# A nanobody against Phytoplasma citrate lyase acyl carrier protein

A glutamate stands out among the mostly hydrophobic and basic side chains on one helical face of the citrate lyase acyl carrier protein from Phytoplasma. This face is the site addressed by a 113-residue nanobody (VHH).

Target sequence: MINNNKSNPIIKRAFCGSLNSSDCLVTIEPNLADIIQIFIQSPFEKQFGEQMRTLTLKILKDNNVTSCKVLIQDQGALEIVLKSRILVALERSKS

Starting nanobody: DVQLVESGGGLVQPGGSLRLSCAASESIASVEMMAWYRQGPGEQRELVAVILRKGLTLYADSVKGRFTISRDNAKNMVYLLMSNLRPEDTAVYYCNRDRRDPWGQGTQVTVSS

Backbone model:
């Protein structure tokens, strides 16, 4: 790895979204273990859990996050909703 | 908190274009997420487009390639350019930030021949 100054650490717990129908509540917080951990609670986890996990991991890596805990409490969110909640929660966790 | 006033709707034929405007009562420069939602007859309100403070845009699959969201922080405006409109785009369109503000009256878009 040539360039490790692209790390973008999570410095505080933050969240975005709600538990309303067709929405999701995304919480991001620091992880003392130097890894990304993604926890998904959804009535559709068997059908879409791996897809939600893959999307979440991609967003975090694209934003240079190497360590955090993410909790997704999904109530049937479409991809645009989940993605927007992750991105906003991520921005809130850095400031 | 922030009042958001939608405008620019109307009756348009399929394949036509409209630009919706959203005027905010306070500065939106620090607002992380601005969004357009729509609600068709008998349907739930759905998120169709998002623009983040740093300029990243997201779209529902049903409108990708046809709708463009933009924001002008200096004018406190958010826009939705809708092109190649279809009958299923008929709805009342609302702008909001993260569903936190009271919903405005919206602006009606009707796509009909």
């Amino acid at each position: 790895m040539i360039n490790n100054n692209k790390s973008n650490p999570i410095i505080k717990r933050a969240f975005c979204g709600s538990l309303n129908s067709s929405d999701c509540l995304v919480t991001i917080e620091p992880n003392l273990a130097d890894i990304i951990q993604i926890f998904i609670q959804s009535p559709f986890e068997k059908q879409f859990g791996e897809q939600m996990r893959t999307l979440t991991l991609k967003i975090l890596k694209d934003n240079n996050v190497t360590s955090c805990k993410v909790l997704i409490q999904d109530q049937g969110a479409l991809e645009i909703v989940l993605k927007s909640r992750i991105l906003v929660a991520l921005e809130r966790s850095k400031s | 908190d922030v009042q958001l006033v939608e405008s620019g709707g109307g009756l348009v034929q399929p394949g036509g274009s409209l630009r919706l405007s959203c005027a905010a009562s306070e500065s939106i420069a620090s607002v992380e997420m601005m969004a357009w939602y729509r609600q068709g007859p008998g349907e739930q309100r759905e998120l169709v487009a998002v623009i983040l403070r740093k300029g990243l845009t997201l779209y529902a699959d049903s409108v990708k390639g046809r709708f463009t969201i933009s924001r002008d922080n200096a004018k406190n405006m958010v826009y939705l350019l809708m092109s190649n409109l279809r009958p299923e785009d008929t709805a009342v369109y609302y702008c909001n930030r993260d569903r936190r503000d009271p919903w405005g009256q919206g602006t009606q878009v009707t796509v009909s021949s």

Every structure here, and every gain or loss in binding, is computed rather than measured. Numbering is sequential along each chain and follows no antibody scheme. Each trial mutates the parent sequence, meaning the best nanobody so far.

At the start, binder Leu47, Val50, Leu52, Leu56 and Leu58 cover the target helix between Ile80 and Leu87, while CDR1 rests on target Val88. Binder Lys54 pairs with the glutamate, target Glu91, and CDR3 meets target Asp23, Arg85 and Arg92.

## Trial 1: L58K/R99D

The predicted call on L58K/R99D is that it greatly reduces binding. In the parent, binder Leu58 in CDR2 lies against target Ile80, Lys83 and Ser84, and binder Arg99 in CDR3 pairs with target Asp23. The variant cannot be placed reliably. A lysine beside target Lys83 could be repelled, but the two mutations are not separated.

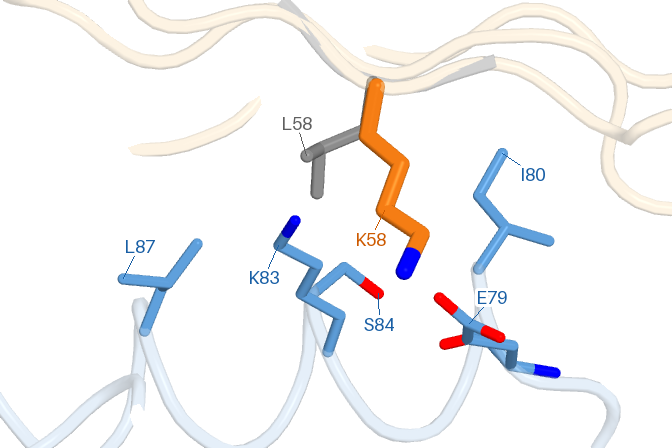
L58K laid onto the parent's pose near target Ile80, Lys83 and Ser84, with the old side chain gray, the new one orange and target residues blue. These views use one predicted model apiece and draw its polar contacts as dashes; only those that persist from model to model count as bonds in the text.

## Trial 2: M33G/L58Y

Against the parent sequence, the modelled binding of M33G/L58Y is far worse. No dependable complex emerges. Glycine removes the CDR1 side chain that touches target Val88, while tyrosine puts a wider, more polar group in place of binder Leu58. Either lost packing or crowding could be responsible.

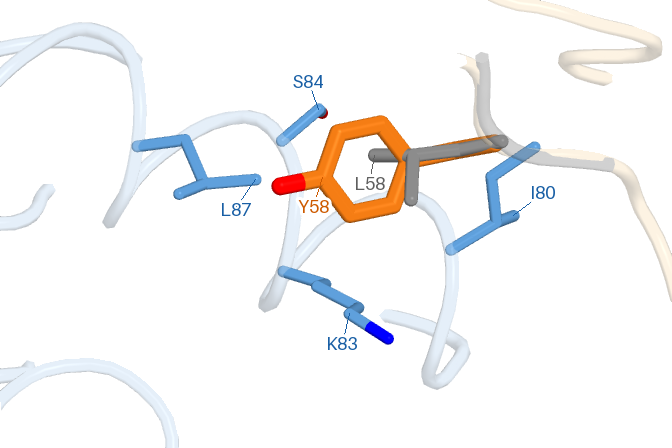
L58Y overlaid on the parent's pose, with target Ile80, Lys83, Ser84 and Leu87.

## Trial 3: V50A/L52F

With V50A/L52F, the binder's hold is predicted to be much looser. Binder Val50 and Leu52 originally meet target Ser84 and Leu87 respectively, and the variant's position is uncertain. Both replacements are hydrophobic, which suggests that size and shape also matter in this part of CDR2.

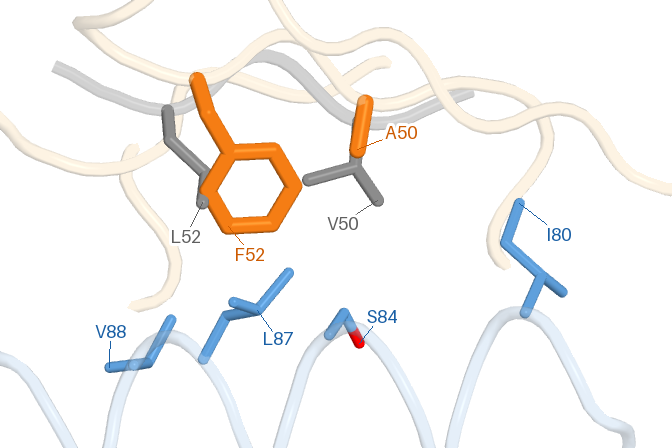
V50A and L52F beside target Ile80, Ser84, Leu87 and Val88.

## Trial 4: E32R/L52M

E32R/L52M is expected to reduce binding sharply. Binder Glu32 rests on target Val88 near the like charge of Glu91, so arginine looks complementary on paper. Methionine, meanwhile, replaces the branched leucine against target Leu87 with a more flexible chain. Without a trustworthy pose, the contacts cannot explain the loss.

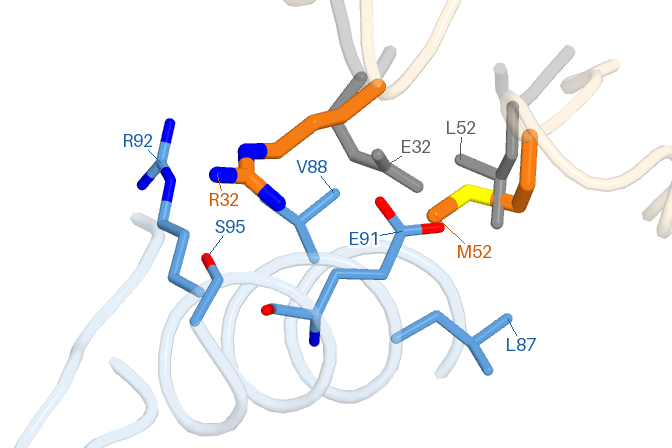
E32R and L52M with target Leu87, Val88, Glu91 and Arg92.

## Trial 5: D98I/R99S

The D98I/R99S variant is computed to bind far worse than the parent sequence. It removes the charges that link binder Asp98 to target Arg85 and Arg92, and binder Arg99 to target Asp23. No clear binding mode remains, suggesting that CDR3 needs at least some of this charge pairing.

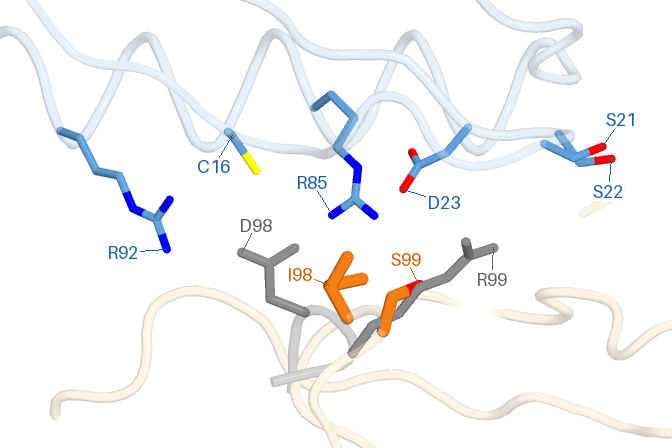
D98I and R99S laid onto the parent's pose near target Asp23, Arg85 and Arg92.

## Trial 6: E32Y/R99D

E32Y/R99D gives a tighter predicted hold. Binder Tyr32 keeps the contact with target Val88, extends across Glu91 and Arg92, and brings no negative charge near Glu91. Binder residue 99 switches its salt bridge from target Asp23 to Arg92. Either change could help, and both enter the parent sequence.

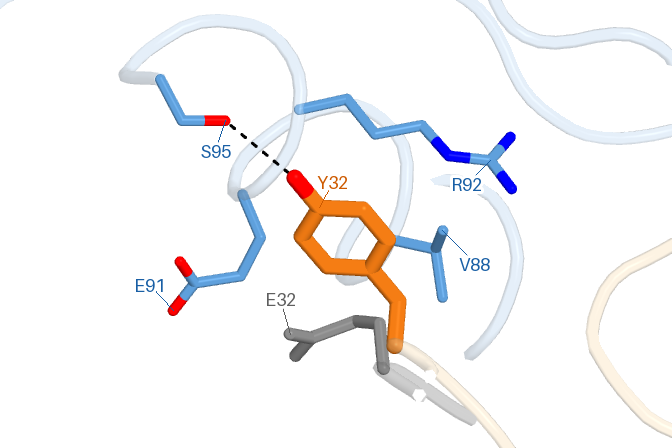
E32Y with target Val88, Glu91 and Arg92.

## Trial 7: Y32Q/D99I

The prediction for Y32Q/D99I is reduced binding. Binder Gln32 still touches target Glu91 and Arg92, and hydrogen bonds to the latter, but it leaves Val88. Binder Ile99 lies against target Ser18 and cannot form a salt bridge. The new contacts apparently do not repay those lost.

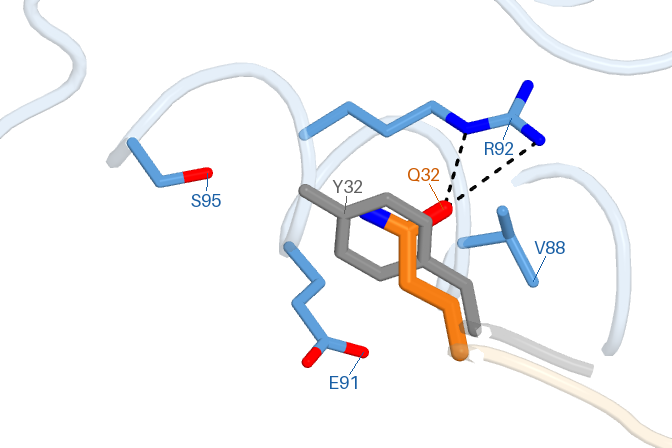
Y32Q beside target Val88, Glu91 and Arg92.

## Trial 8: Y32D/R53T/D99R

Compared with the parent sequence, Y32D/R53T/D99R has worse modelled binding. Binder Asp32 pairs with target Arg92 but gives up the tyrosine's packing. Binder Thr53 loses the arginine's salt bridge to target Glu91, and binder Arg99 only grazes target Ser21 and Asp23. Moving the acid from position 99 to 32 seems not to offset these losses.

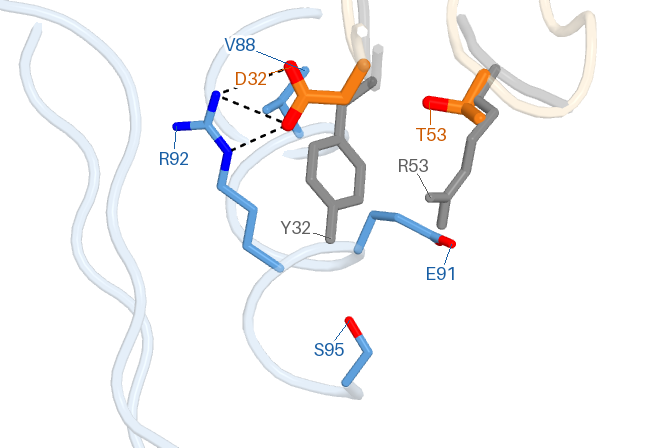
Y32D and R53T near target Val88, Glu91 and Arg92.

## Trial 9: L58F/D98L

L58F/D98L loosens the predicted hold considerably, and the nanobody finds no reliable placement. Phenylalanine may be too bulky against target Ile80, Lys83 and Ser84, while binder Leu98 cannot replace the aspartate's ionic contact with target Arg92.

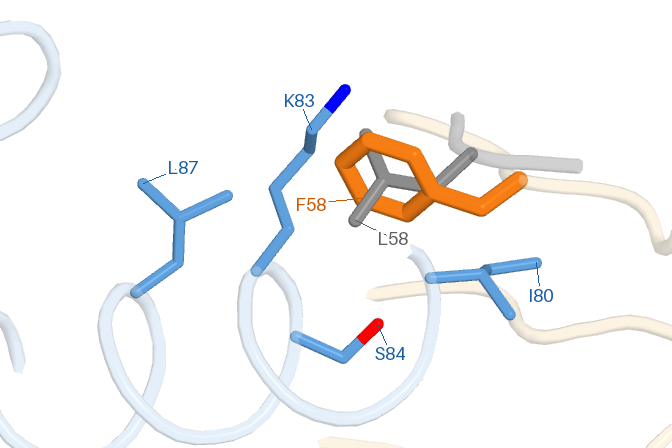
L58F among target Ile80, Lys83, Ser84 and Leu87.

## Trial 10: Y59F/R100L

The predicted call on Y59F/R100L is enhanced binding. Binder residue 59 only brushes target Ile80, with or without its hydroxyl. Binder Arg100 skims target Phe15, whereas Leu100 has no lasting contact. These contacts do not explain the gain, although removing a positive charge near the target's arginines might help. Both mutations are carried forward.

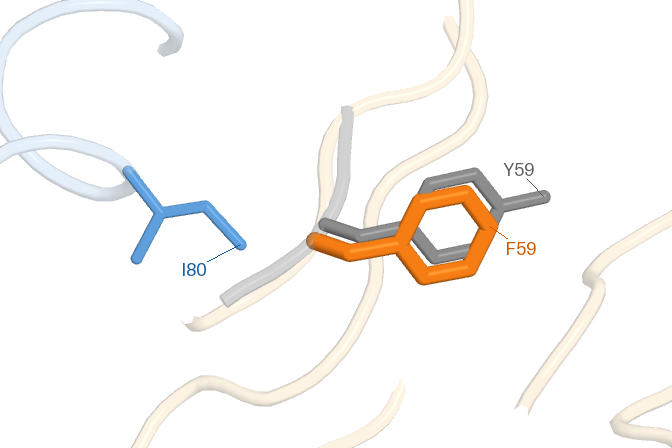
Y59F beside target Ile80.

## Trial 11: K54R/L58Y/D98Y

K54R/L58Y/D98Y is predicted to bind far worse than the parent sequence. Its geometry is unresolved. Binder Arg54 retains the charge that pairs with target Glu91, so the tyrosines are likelier causes: one enlarges the side chain facing target Ile80, and the other removes an acid paired with target Arg92.

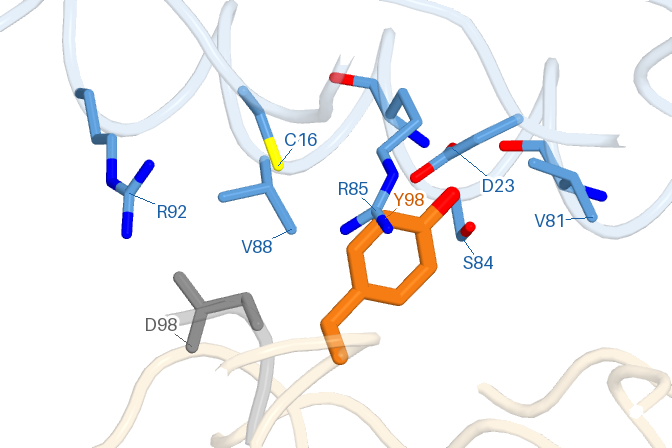
D98Y overlaid on the parent's pose near target Arg85, Val88 and Arg92.

## Trial 12: L52I/K54N/F59V

With L52I/K54N/F59V, the computed hold is looser. Binder Ile52 stays on target Leu87, now joined by binder Leu58, and binder Val59 remains marginal at target Ile80. The clearer changes are ionic: binder Asn54 barely reaches target Glu91, and the unmutated binder Asp99 loses its pairing with target Arg92. These missing salt bridges may contribute to the decline.

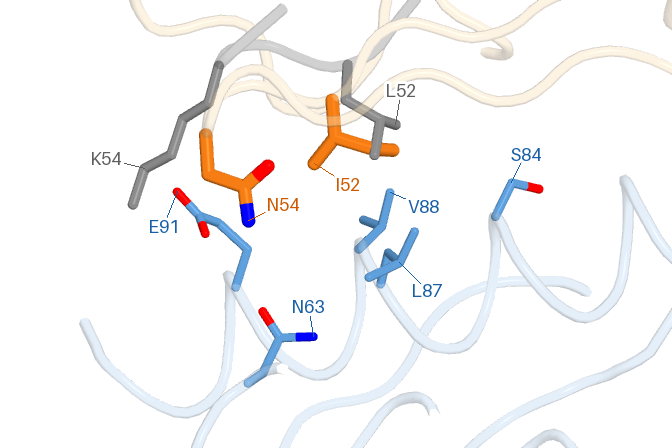
L52I and K54N with target Asn63, Leu87 and Glu91.

## Trial 13: Y32F/V50P/L52P

Y32F/V50P/L52P is expected to reduce binding severely, and no convincing complex forms. Binder residue 32, which lies over target Val88 in the parent, loses only a hydroxyl. The prolines restrict the backbone and remove its amide hydrogens, so they may distort the segment facing target Ile80, Ser84 and Leu87.

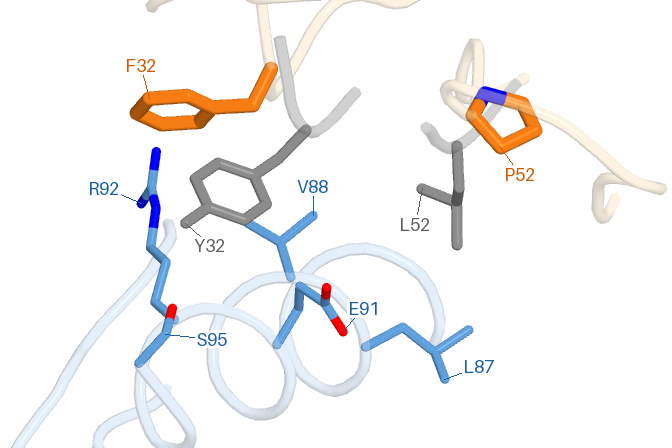
Y32F and L52P laid onto the parent's pose, with target Leu87, Val88, Glu91 and Arg92.

## Trial 14: R53I/L58S/D98N

Set against the parent sequence, R53I/L58S/D98N has far worse computed binding. Its docking is uncertain. The mutations remove charged partners of target Glu91 and Arg92 and shrink the side chain covering target Ile80. Asparagine keeps roughly the shape of binder Asp98 without its charge, but its share of the loss is unknown.

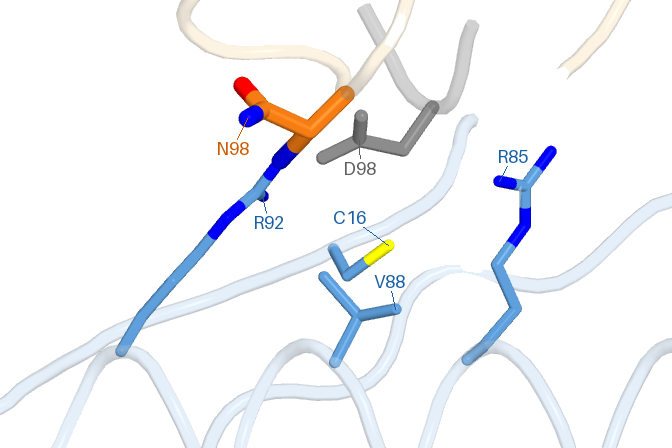
D98N near target Cys16, Arg85, Val88 and Arg92.

## Trial 15: R53K/L56R/F59H

R53K/L56R/F59H leaves the modelled hold looser. Binder Lys53 is still positive but does not maintain the salt bridge to target Glu91. Binder Arg56 makes fuller contact with target Leu87, yet brings a like charge close to target Lys83. Binder His59 remains peripheral at target Ile80, so electrostatics at the other two positions is a plausible cause.

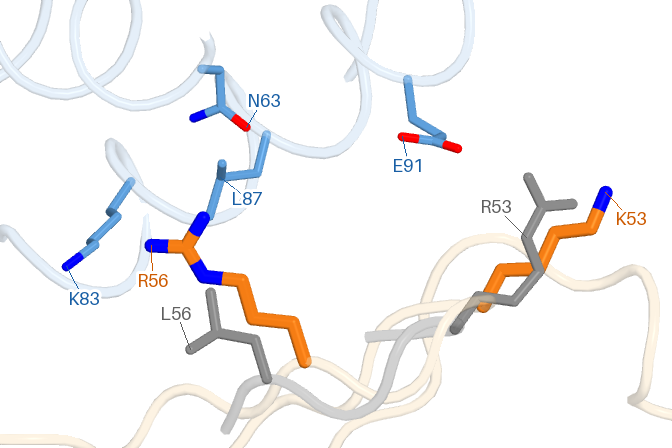
R53K and L56R with target Lys83, Leu87 and Glu91.

## Trial 16: Y32E/L56T/D98E

Y32E/L56T/D98E is predicted to enhance binding. Binder Glu98 keeps the salt bridge to target Arg92 with a longer side chain, and binder Thr56, like the leucine, only skims target Leu87. The restored binder Glu32 lies against target Val88 and Glu91 despite the like charge.

Elsewhere, binder Met33 gains contact with target Ser84, and binder Leu58 with target Leu87, while binder Asp99 leaves target Arg92 and sits near the acidic Asp23. Closer packing may outweigh the less favorable charges, though no single mutation can be credited. All three are kept.

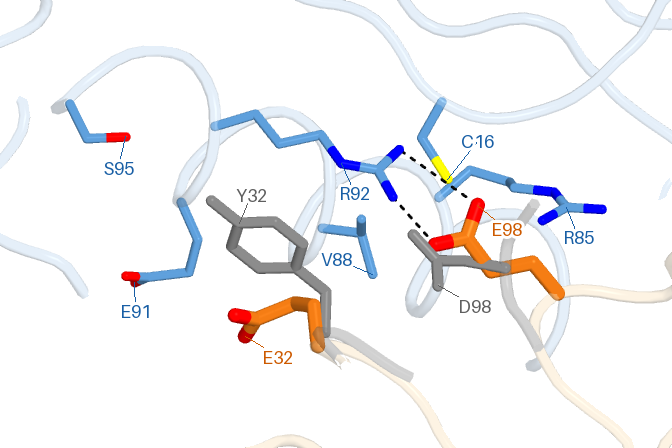
Y32E and D98E with target Arg85, Val88, Glu91 and Arg92.

## Trial 17: V50E/E98Y

The predicted binding of V50E/E98Y is far worse than that of the parent sequence. It has no well-defined pose. Glutamate probably buries a charge where binder Val50 meets target Ile80 and Ser84, and tyrosine removes the acidic partner of target Arg92.

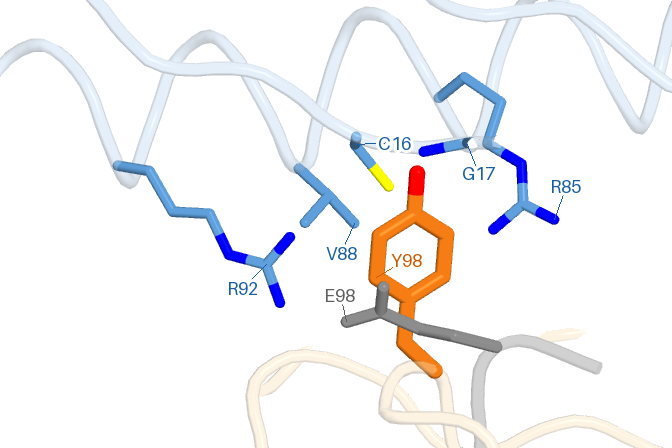
E98Y overlaid on the parent's pose near target Cys16, Arg85, Val88 and Arg92.

## The resulting design

The best design comes from trial 16 and has a confidently modelled interface, with far better predicted binding than the start. It carries L56T/Y59F/D98E/R99D/R100L, and position 32 is back to glutamate.

Final nanobody: DVQLVESGGGLVQPGGSLRLSCAASESIASVEMMAWYRQGPGEQRELVAVILRKGTTLFADSVKGRFTISRDNAKNMVYLLMSNLRPEDTAVYYCNREDLDPWGQGTQVTVSS

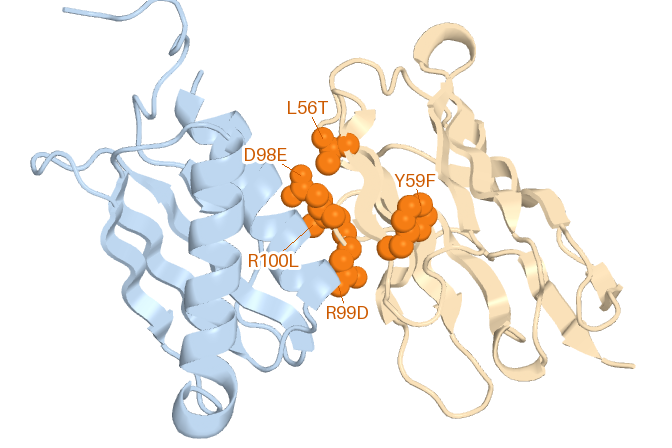
The whole final complex, with the target pale blue, the binder pale orange and side chains that differ from the start as orange spheres.

## What this target wants

The predictions favor aliphatic side chains along the target helix from Ile80 to Val88, supplied by binder Met33, Leu47, Val50, Leu52 and Leu58. Charge pairs flank this patch: binder Lys54 meets target Glu91, and an aspartate or glutamate at binder position 98 meets target Arg92.

At binder position 32, glutamate and tyrosine both reach target Val88 and both appear in improved designs. Binder Asp99 is present in every improvement, although its salt bridge does not always persist. Binder positions 56, 59 and 100 lie at the margin and accept threonine, phenylalanine and leucine respectively.

The predictions disfavor replacing binder Val50, Leu52 or Leu58, removing the acid at 98, putting prolines into CDR2, and adding positive charge near target Lys83. Because every trial combines mutations, these preferences are inferences from groups of changes.